Designing a minibinder against UPF0225 protein SAMN05660662_3166

A tryptophan set in a loop was the most distinctive residue of the site considered here, on the UPF0225 protein SAMN05660662_3166 from Actinomycetes. The site also took in a proline-containing loop, several strands and a phenylalanine from a helix.

Target sequence: MAPRRCPCGTGLPYDGCCGPLHAGDAPAATAEQLMRSRYSAFVVGDPGYLLATWHPTTRPPDLELDPDVRWLGLDVLRTEGGGLLAAEGTVEFTAHRIAGGQRGEQHEVSRFVREDGAWRYLDAG

Starting minibinder, 66 residues: RKFKLTKIFIFTKYAYLMRLLREEGIDKPSKDDMRRVFKKQFSHDFEYEEDLEEVLEKVVKIYLKF

Co-folded model of the target and the binder:
Amino acid sequence: MAPRRCPCGTGLPYDGCCGPLHAGDAPAATAEQLMRSRYSAFVVGDPGYLLATWHPTTRPPDLELDPDVRWLGLDVLRTEGGGLLAAEGTVEFTAHRIAGGQRGEQHEVSRFVREDGAWRYLDAG
Amino acid sequence: RKFKLTKIFIFTKYAYLMRLLREEGIDKPSKDDMRRVFKKQFSHDFEYEEDLEEVLEKVVKIYLKF
Repeated sequence: MAPRRCPCGTGLPYDGCCGPLHAGDAPAATAEQLMRSRYSAFVVGDPGYLLATWHPTTRPPDLELDPDVRWLGLDVLRTEGGGLLAAEGTVEFTAHRIAGGQRGEQHEVSRFVREDGAWRYLDAG
Repeated sequence: RKFKLTKIFIFTKYAYLMRLLREEGIDKPSKDDMRRVFKKQFSHDFEYEEDLEEVLEKVVKIYLKF
């Protein structure tokens, strides 16, 4: 199911923001764009995209998403590196959700690397 | 008490554990390797030992699916 507005919080329509990345029409140009597209993939339930953008050294063999988690929003707080010419970067963010009927949030500093022209999620640390 | 264990939390700890094992030069970790490294890194993040053990058990299961 494709949401009307992109879940990642840019204010753009989904098909003008993360949708093309999910469809394989374009790769993420920056670490931030990749991070936002991965958040949107969690929201729309696209584990294939999540695995495809996961660095092989940390990637799980399969990925089960939480069908009863409702994502409420994403705040990108800062980035370091990860630009158009970078090979590495981090994105610090807070993702808000309801899980098990309780509001909560997940704050992470996620690391990304670009190899062979493709940004991939490495880990959060 | 409530510890809200989500699958994304588990996969995040899995990814971090894989990086830590790689940093120690461990390419094919045993269950004991994973337990040692996980506990060294995350013991202070859990108020209760049983929560840490539950997360570790799930993380180990992810690895063993390979």

All structures and binding effects described here were predicted by computation, and none was measured. Each mutant was made from, and compared with, the best design up to that point, called the parent sequence.

1. The thing to know about Lys7Asn/Thr12Asn is that it weakened the predicted interaction with the target. Both replacements put a short amide into the binder's first helix, and one removed a positive charge. Neither this mutant nor the starting design could be placed reliably on the target, so contacts could not explain the decline. The starting design remained the parent sequence.

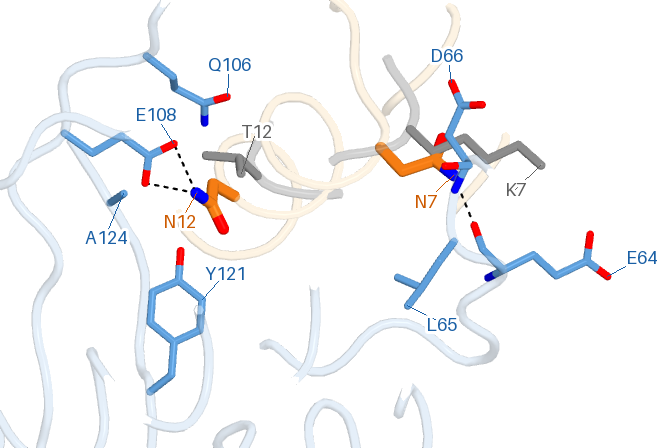
Lys7Asn/Thr12Asn, with old side chains in gray, new ones in orange, and target residues including Glu64, Asp66, Glu108 and Tyr121 in blue. Dashes in these pictures mark polar contacts in a single prediction; the text goes by what most predictions agree on, which may be fewer bonds.

2. Following Phe9Glu, the complex showed greatly improved predicted binding. With phenylalanine at this first-helix position the binder had lacked a dependable placement, whereas glutamate formed a salt bridge with target Arg97 and lay against target Gln106. Pairing a carboxylate with that strand arginine probably anchored the helix. Glu9 was carried forward.

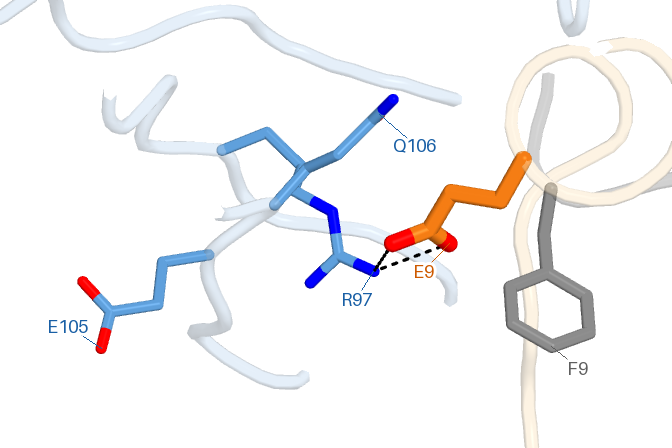
Phe9Glu beside target Arg97, Glu105 and Gln106.

3. Predicted binding strength for the Glu9Ile/Arg22Lys mutant seemed far lower than for the parent sequence. Binder Glu9 had paired with target Arg97, and Arg22, further along the same helix, had rested on target Thr57. The mutant had no well-defined position. Isoleucine cannot form a salt bridge, making it the likelier cause, but the replacements were not separated. Both were dropped.

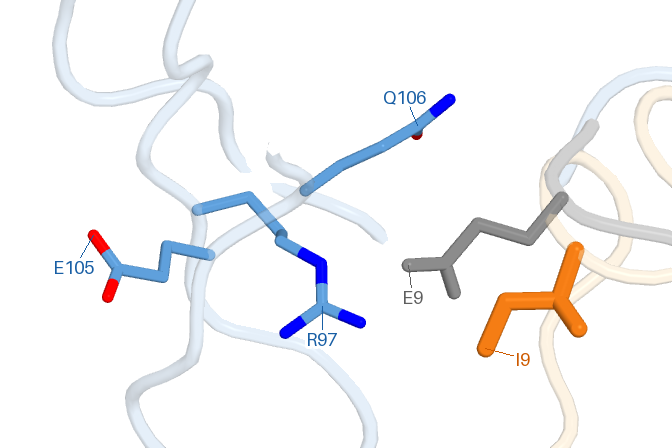
Glu9Ile overlaid on the parent's pose, with target Arg97, Glu105 and Gln106.

4. The point about Glu9Asp is that it greatly weakened the modelled interaction, and it was not kept. The arrangement that had brought Glu9 to target Arg97 and Gln106 gave way to an uncertain one. Aspartate keeps the charge but is one methylene shorter, which suggested that reach mattered as well as charge.

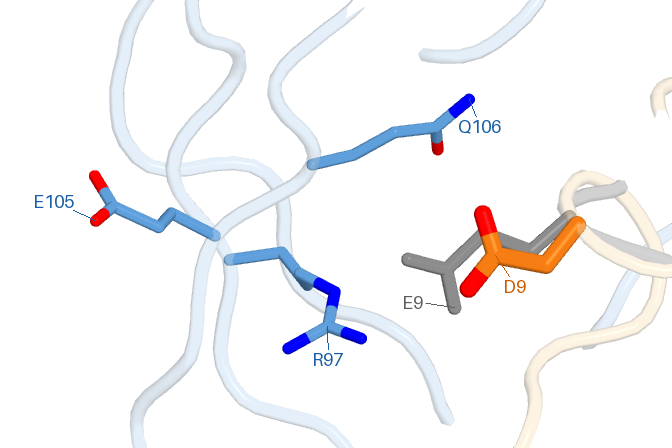
Glu9Asp overlaid on the parent's pose, with target Arg97, Glu105 and Gln106.

5. After Arg19Ala/Lys65Ile, the complex showed severely impaired computed binding. In the first helix, Arg19 had contacted target Leu122 and formed a salt bridge with Asp123. In the third, Lys65 had touched target Pro61 and paired with Asp62. Removing both positive charges plausibly explained why no convincing complex emerged, although each replacement's share was unknown. The parent sequence stood.

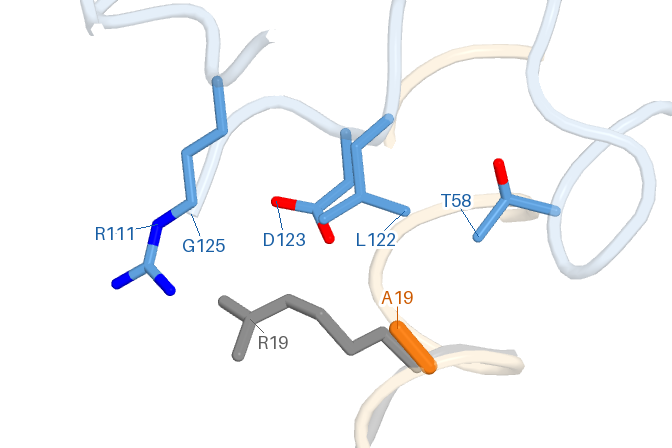
Arg19Ala overlaid on the parent's pose, near target Arg111, Leu122 and Asp123.

6. Modelled binding for the Phe11Tyr mutant appeared far stronger than for the parent sequence. The ring at this first-helix position lay against target Pro60 and Leu63 before and after, but tyrosine added a hydrogen bond to the backbone of target Glu64. The hydroxyl probably fastened the ring to the loop without sacrificing nonpolar contact. Tyr11 joined Glu9 in the parent sequence.

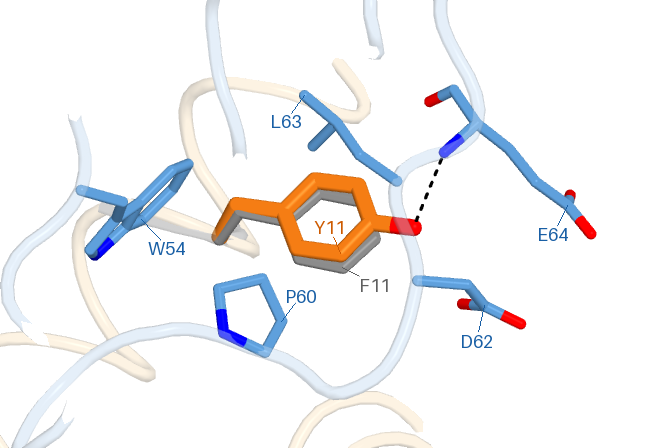
Phe11Tyr among target Trp54, Pro60, Leu63 and Glu64.

7. What matters about Ile8Gln is that it weakened the predicted interaction. Ile8, in the first helix, had nestled against target Phe42 and Trp71. Glutamine kept the Phe42 contact, lost Trp71 and hydrogen-bonded to target Gln106, while binder Tyr11 gained contact with target Trp54. These gains apparently did not repay the cost of putting a polar amide on an aromatic patch, and isoleucine stayed.

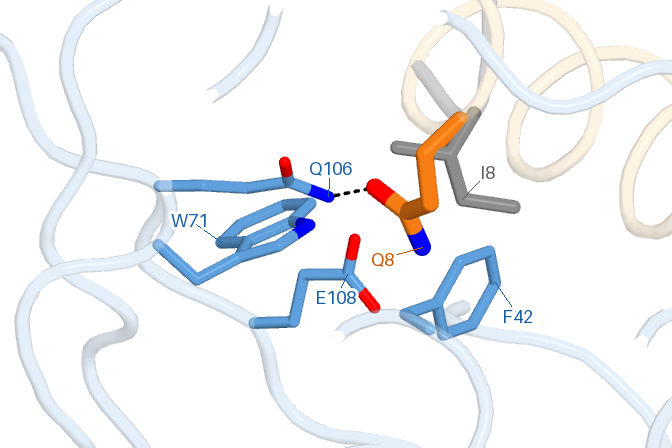
Ile8Gln with target Phe42, Trp71, Gln106 and Glu108.

8. Following Glu9Tyr, the complex showed much poorer predicted binding. The salt bridge to target Arg97 disappeared, tyrosine only grazed target Gln106, and binder Thr6 lost its contact with target Val69. A bulky neutral ring seemed unable to stand in for the carboxylate, so Glu9 was retained.

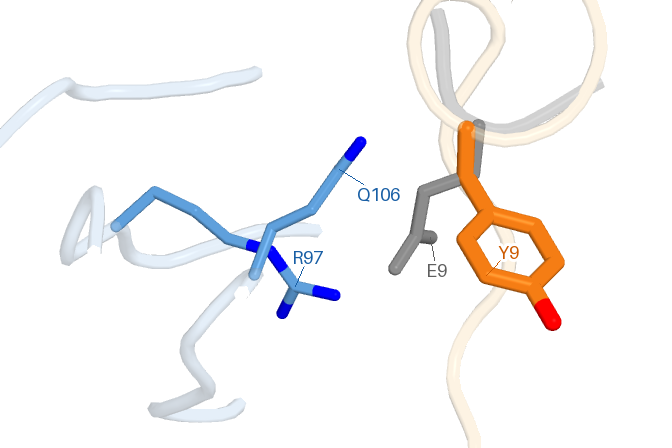
Glu9Tyr beside target Arg97 and Gln106.

9. Computed binding strength for Tyr11Arg/Arg19Lys seemed far below that of the parent sequence. Tyr11 had gripped the target loop at Pro60, Leu63 and Glu64, and Arg19 had paired with target Asp123. The mutant could not be positioned with confidence and was discarded. Because lysine preserved the charge at position 19, loss of the aromatic ring was a reasonable suspect, though it was not tested alone.

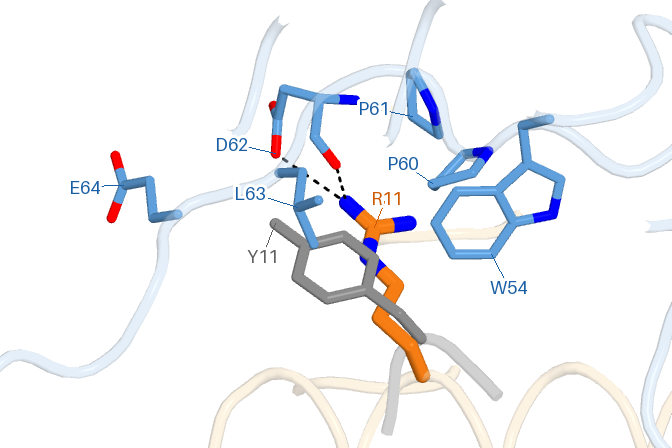
Tyr11Arg with target Trp54 and the loop from Pro60 to Glu64.

10. The thing to know about Ile8Val is that it left the predicted interaction about the same. The smaller valine still met target Phe42 but no longer reached Trp71. Since glutamine had also lost Trp71 and fared worse, nonpolar character beside Phe42 appeared to count for more than touching both rings. The parent sequence kept Ile8.

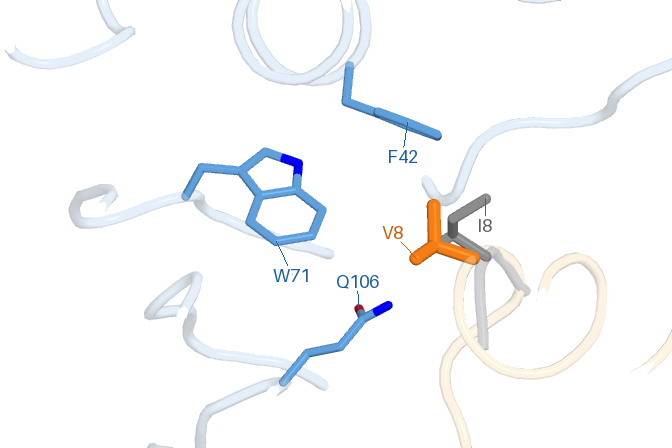
Ile8Val with target Phe42, Trp71 and Gln106.

11. With Lys7Gln/Ile62Met, the complex showed impaired modelled binding. Lys7 had made a salt bridge to target Glu64 and a backbone hydrogen bond to Asp66, whereas glutamine merely leaned on Asp66. In the third helix, Ile62 had sat against target Pro60, while methionine only brushed Pro61. New contacts from binder Tyr11 to target Trp54 and from binder Phe66 to target Pro60 apparently fell short of compensating. Either replacement could have been responsible, and neither was kept.

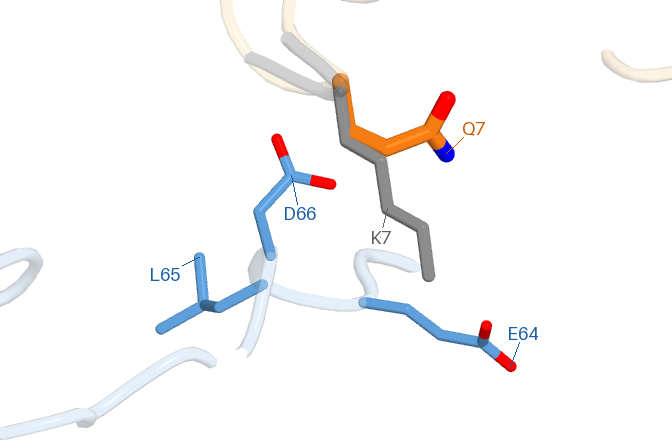
Lys7Gln beside target Glu64, Leu65 and Asp66.

12. Predicted binding for Arg19Ala alone appeared far weaker than for the parent sequence. Arginine had lain against target Arg111, despite their like charges, and formed a salt bridge with target Asp123. With alanine, the binder had no reliable placement. A methyl group presumably offered neither the reach nor the polarity that this strand surface called for, and Arg19 stayed.

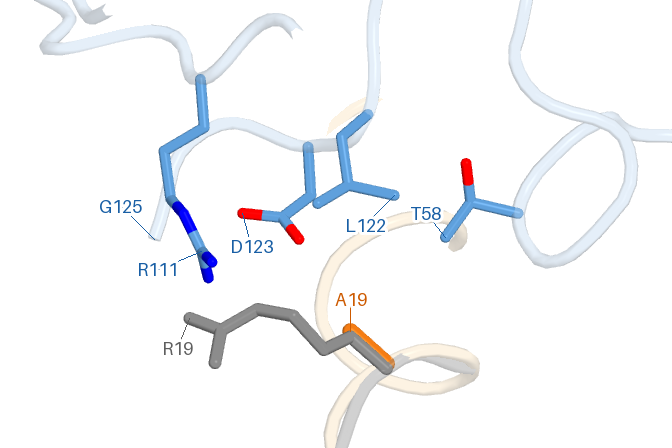
Arg19Ala overlaid on the parent's pose, with target Thr58, Arg111, Leu122 and Asp123.

13. The point about Thr6Ser/Glu9Ser is that it sharply weakened the computed interaction. Thr6, in the loop before the first helix, had touched target Val69, and Glu9 had paired with target Arg97. The serines removed a methyl group and a charge, leaving the binder's position unresolved. Earlier mutants suggested that losing Glu9 would have sufficed, so little could be concluded about Ser6. Both were dropped.

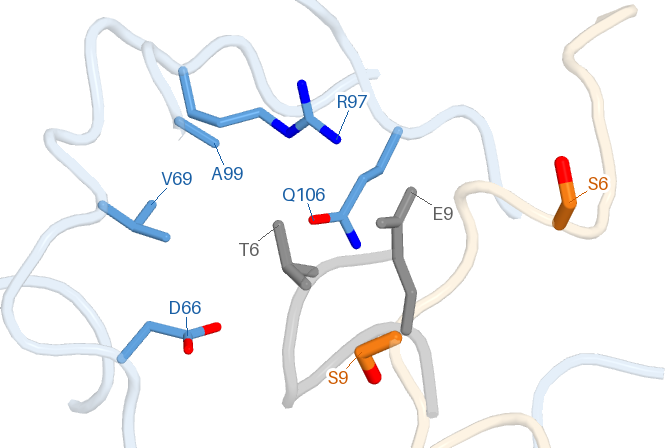
Thr6Ser/Glu9Ser overlaid on the parent's pose, near target Val69, Arg97 and Gln106.

14. Following Arg19Asp, the complex showed greatly impaired predicted binding. The arginine's contacts with target Arg111 and Asp123 gave way to no dependable arrangement. An acid might have been expected to suit Arg111, but aspartate was probably too short to cover this surface and may have been repelled by Asp123. The parent sequence was unchanged.

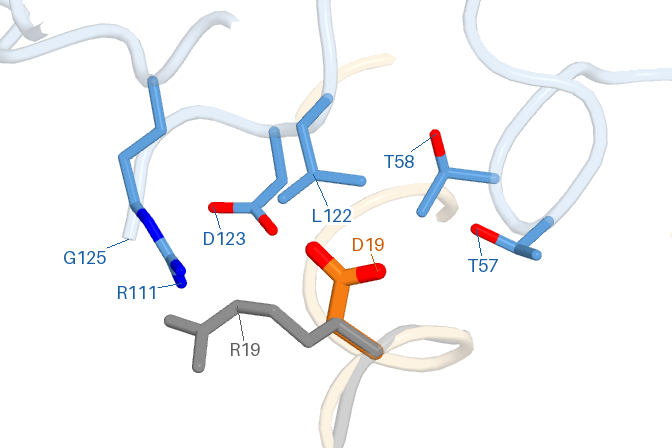
Arg19Asp overlaid on the parent's pose, near target Arg111, Leu122 and Asp123.

15. Predicted binding strength for the Tyr16Arg/Phe66Gln mutant seemed higher than for the parent sequence. Tyr16, in the first helix, had rested on target Asp123 and Gly125. Arginine instead formed a salt bridge with Asp123, although it also approached the positive target Arg111. At the binder's C-terminus, glutamine touched target Pro61 as phenylalanine had. The new charge pair was a plausible source of the gain, but neither replacement was tested alone. Both were carried forward.

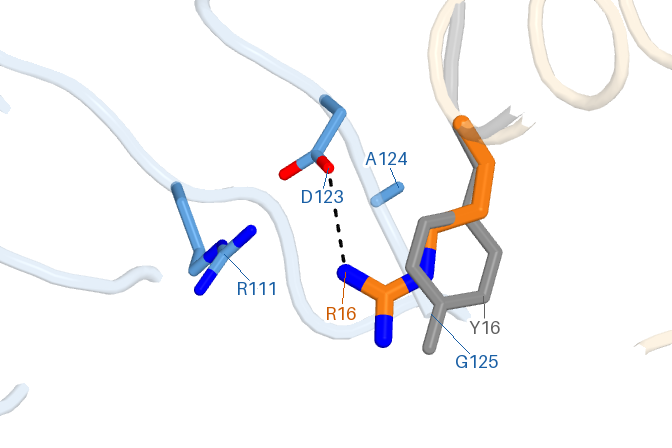
Tyr16Arg with target Arg111, Asp123, Ala124 and Gly125.

16. What matters about Thr6His/Ala15Asn is that it greatly weakened the modelled interaction. Thr6 had contacted target Val69 and hydrogen-bonded to Gln106, while Ala15, in the first helix, had fitted against target Trp54 and Asp123. The mutant found no clear seat on the target and was set aside. Both new side chains were larger, so crowding at either position was a possible cause.

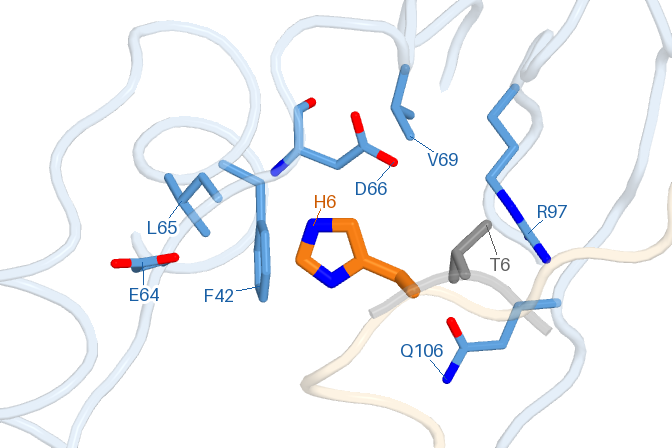
Thr6His among target residues including Phe42, Asp66, Val69 and Gln106.

17. After Ala15Ser/Arg19Gln, the complex showed essentially unchanged predicted binding. Serine kept alanine's contact with target Asp123 and made hydrogen bonds to target Trp54 and the Thr58 backbone. Glutamine lay on target Leu122 and Asp123 as arginine had, without bringing a like charge near target Arg111. Binder Glu23 now paired with Arg111, and binder Tyr11 touched Trp54. In this parent, Arg16 rather than Arg19 held the salt bridge to Asp123, which may have made the charge at position 19 dispensable, though the replacements could also have offset each other. Neither was adopted.

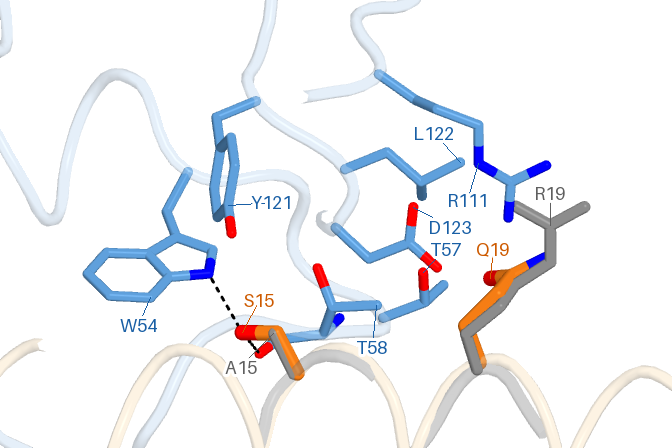
Ala15Ser/Arg19Gln with target Trp54, Thr58, Arg111, Leu122 and Asp123.

The best design overall was mutant 15, which carried Phe9Glu/Phe11Tyr/Tyr16Arg/Phe66Gln and was predicted to bind far better than the starting design.

Its sequence: RKFKLTKIEIYTKYARLMRLLREEGIDKPSKDDMRRVFKKQFSHDFEYEEDLEEVLEKVVKIYLKQ

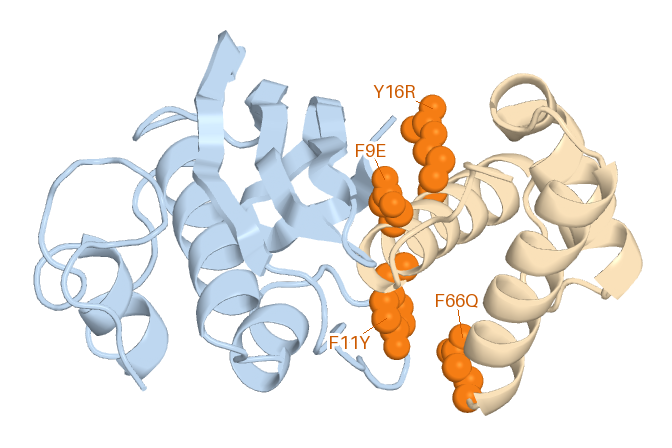
The whole final complex, with the target in pale blue, the binder in pale orange and side chains that differ from the start as orange spheres.

The predictions favored a binder whose first helix carried most of the interface. The clearest preferences were glutamate at position 9, long enough to pair with target Arg97, and tyrosine at 11, covering target Pro60 and Leu63 while bonding to the Glu64 backbone. Position 8 suited a nonpolar side chain, isoleucine or valine, against target Phe42. Near target Asp123, the models favored an arginine at 16 or 19 to supply a salt bridge, with a long polar side chain at 19.

Less certain preferences came from paired replacements: lysines at binder positions 7 and 65 facing target Glu64 and Asp62, threonine at 6 by target Val69, a small residue at 15 beside target Trp54, and isoleucine at 62 on target Pro60. The predictions argued against shortening or neutralizing binder Glu9, placing a polar amide at 8, or cutting position 19 back to alanine or aspartate, and more tentatively against giving up the ring at 11 or adding bulk at 6 and 15 together.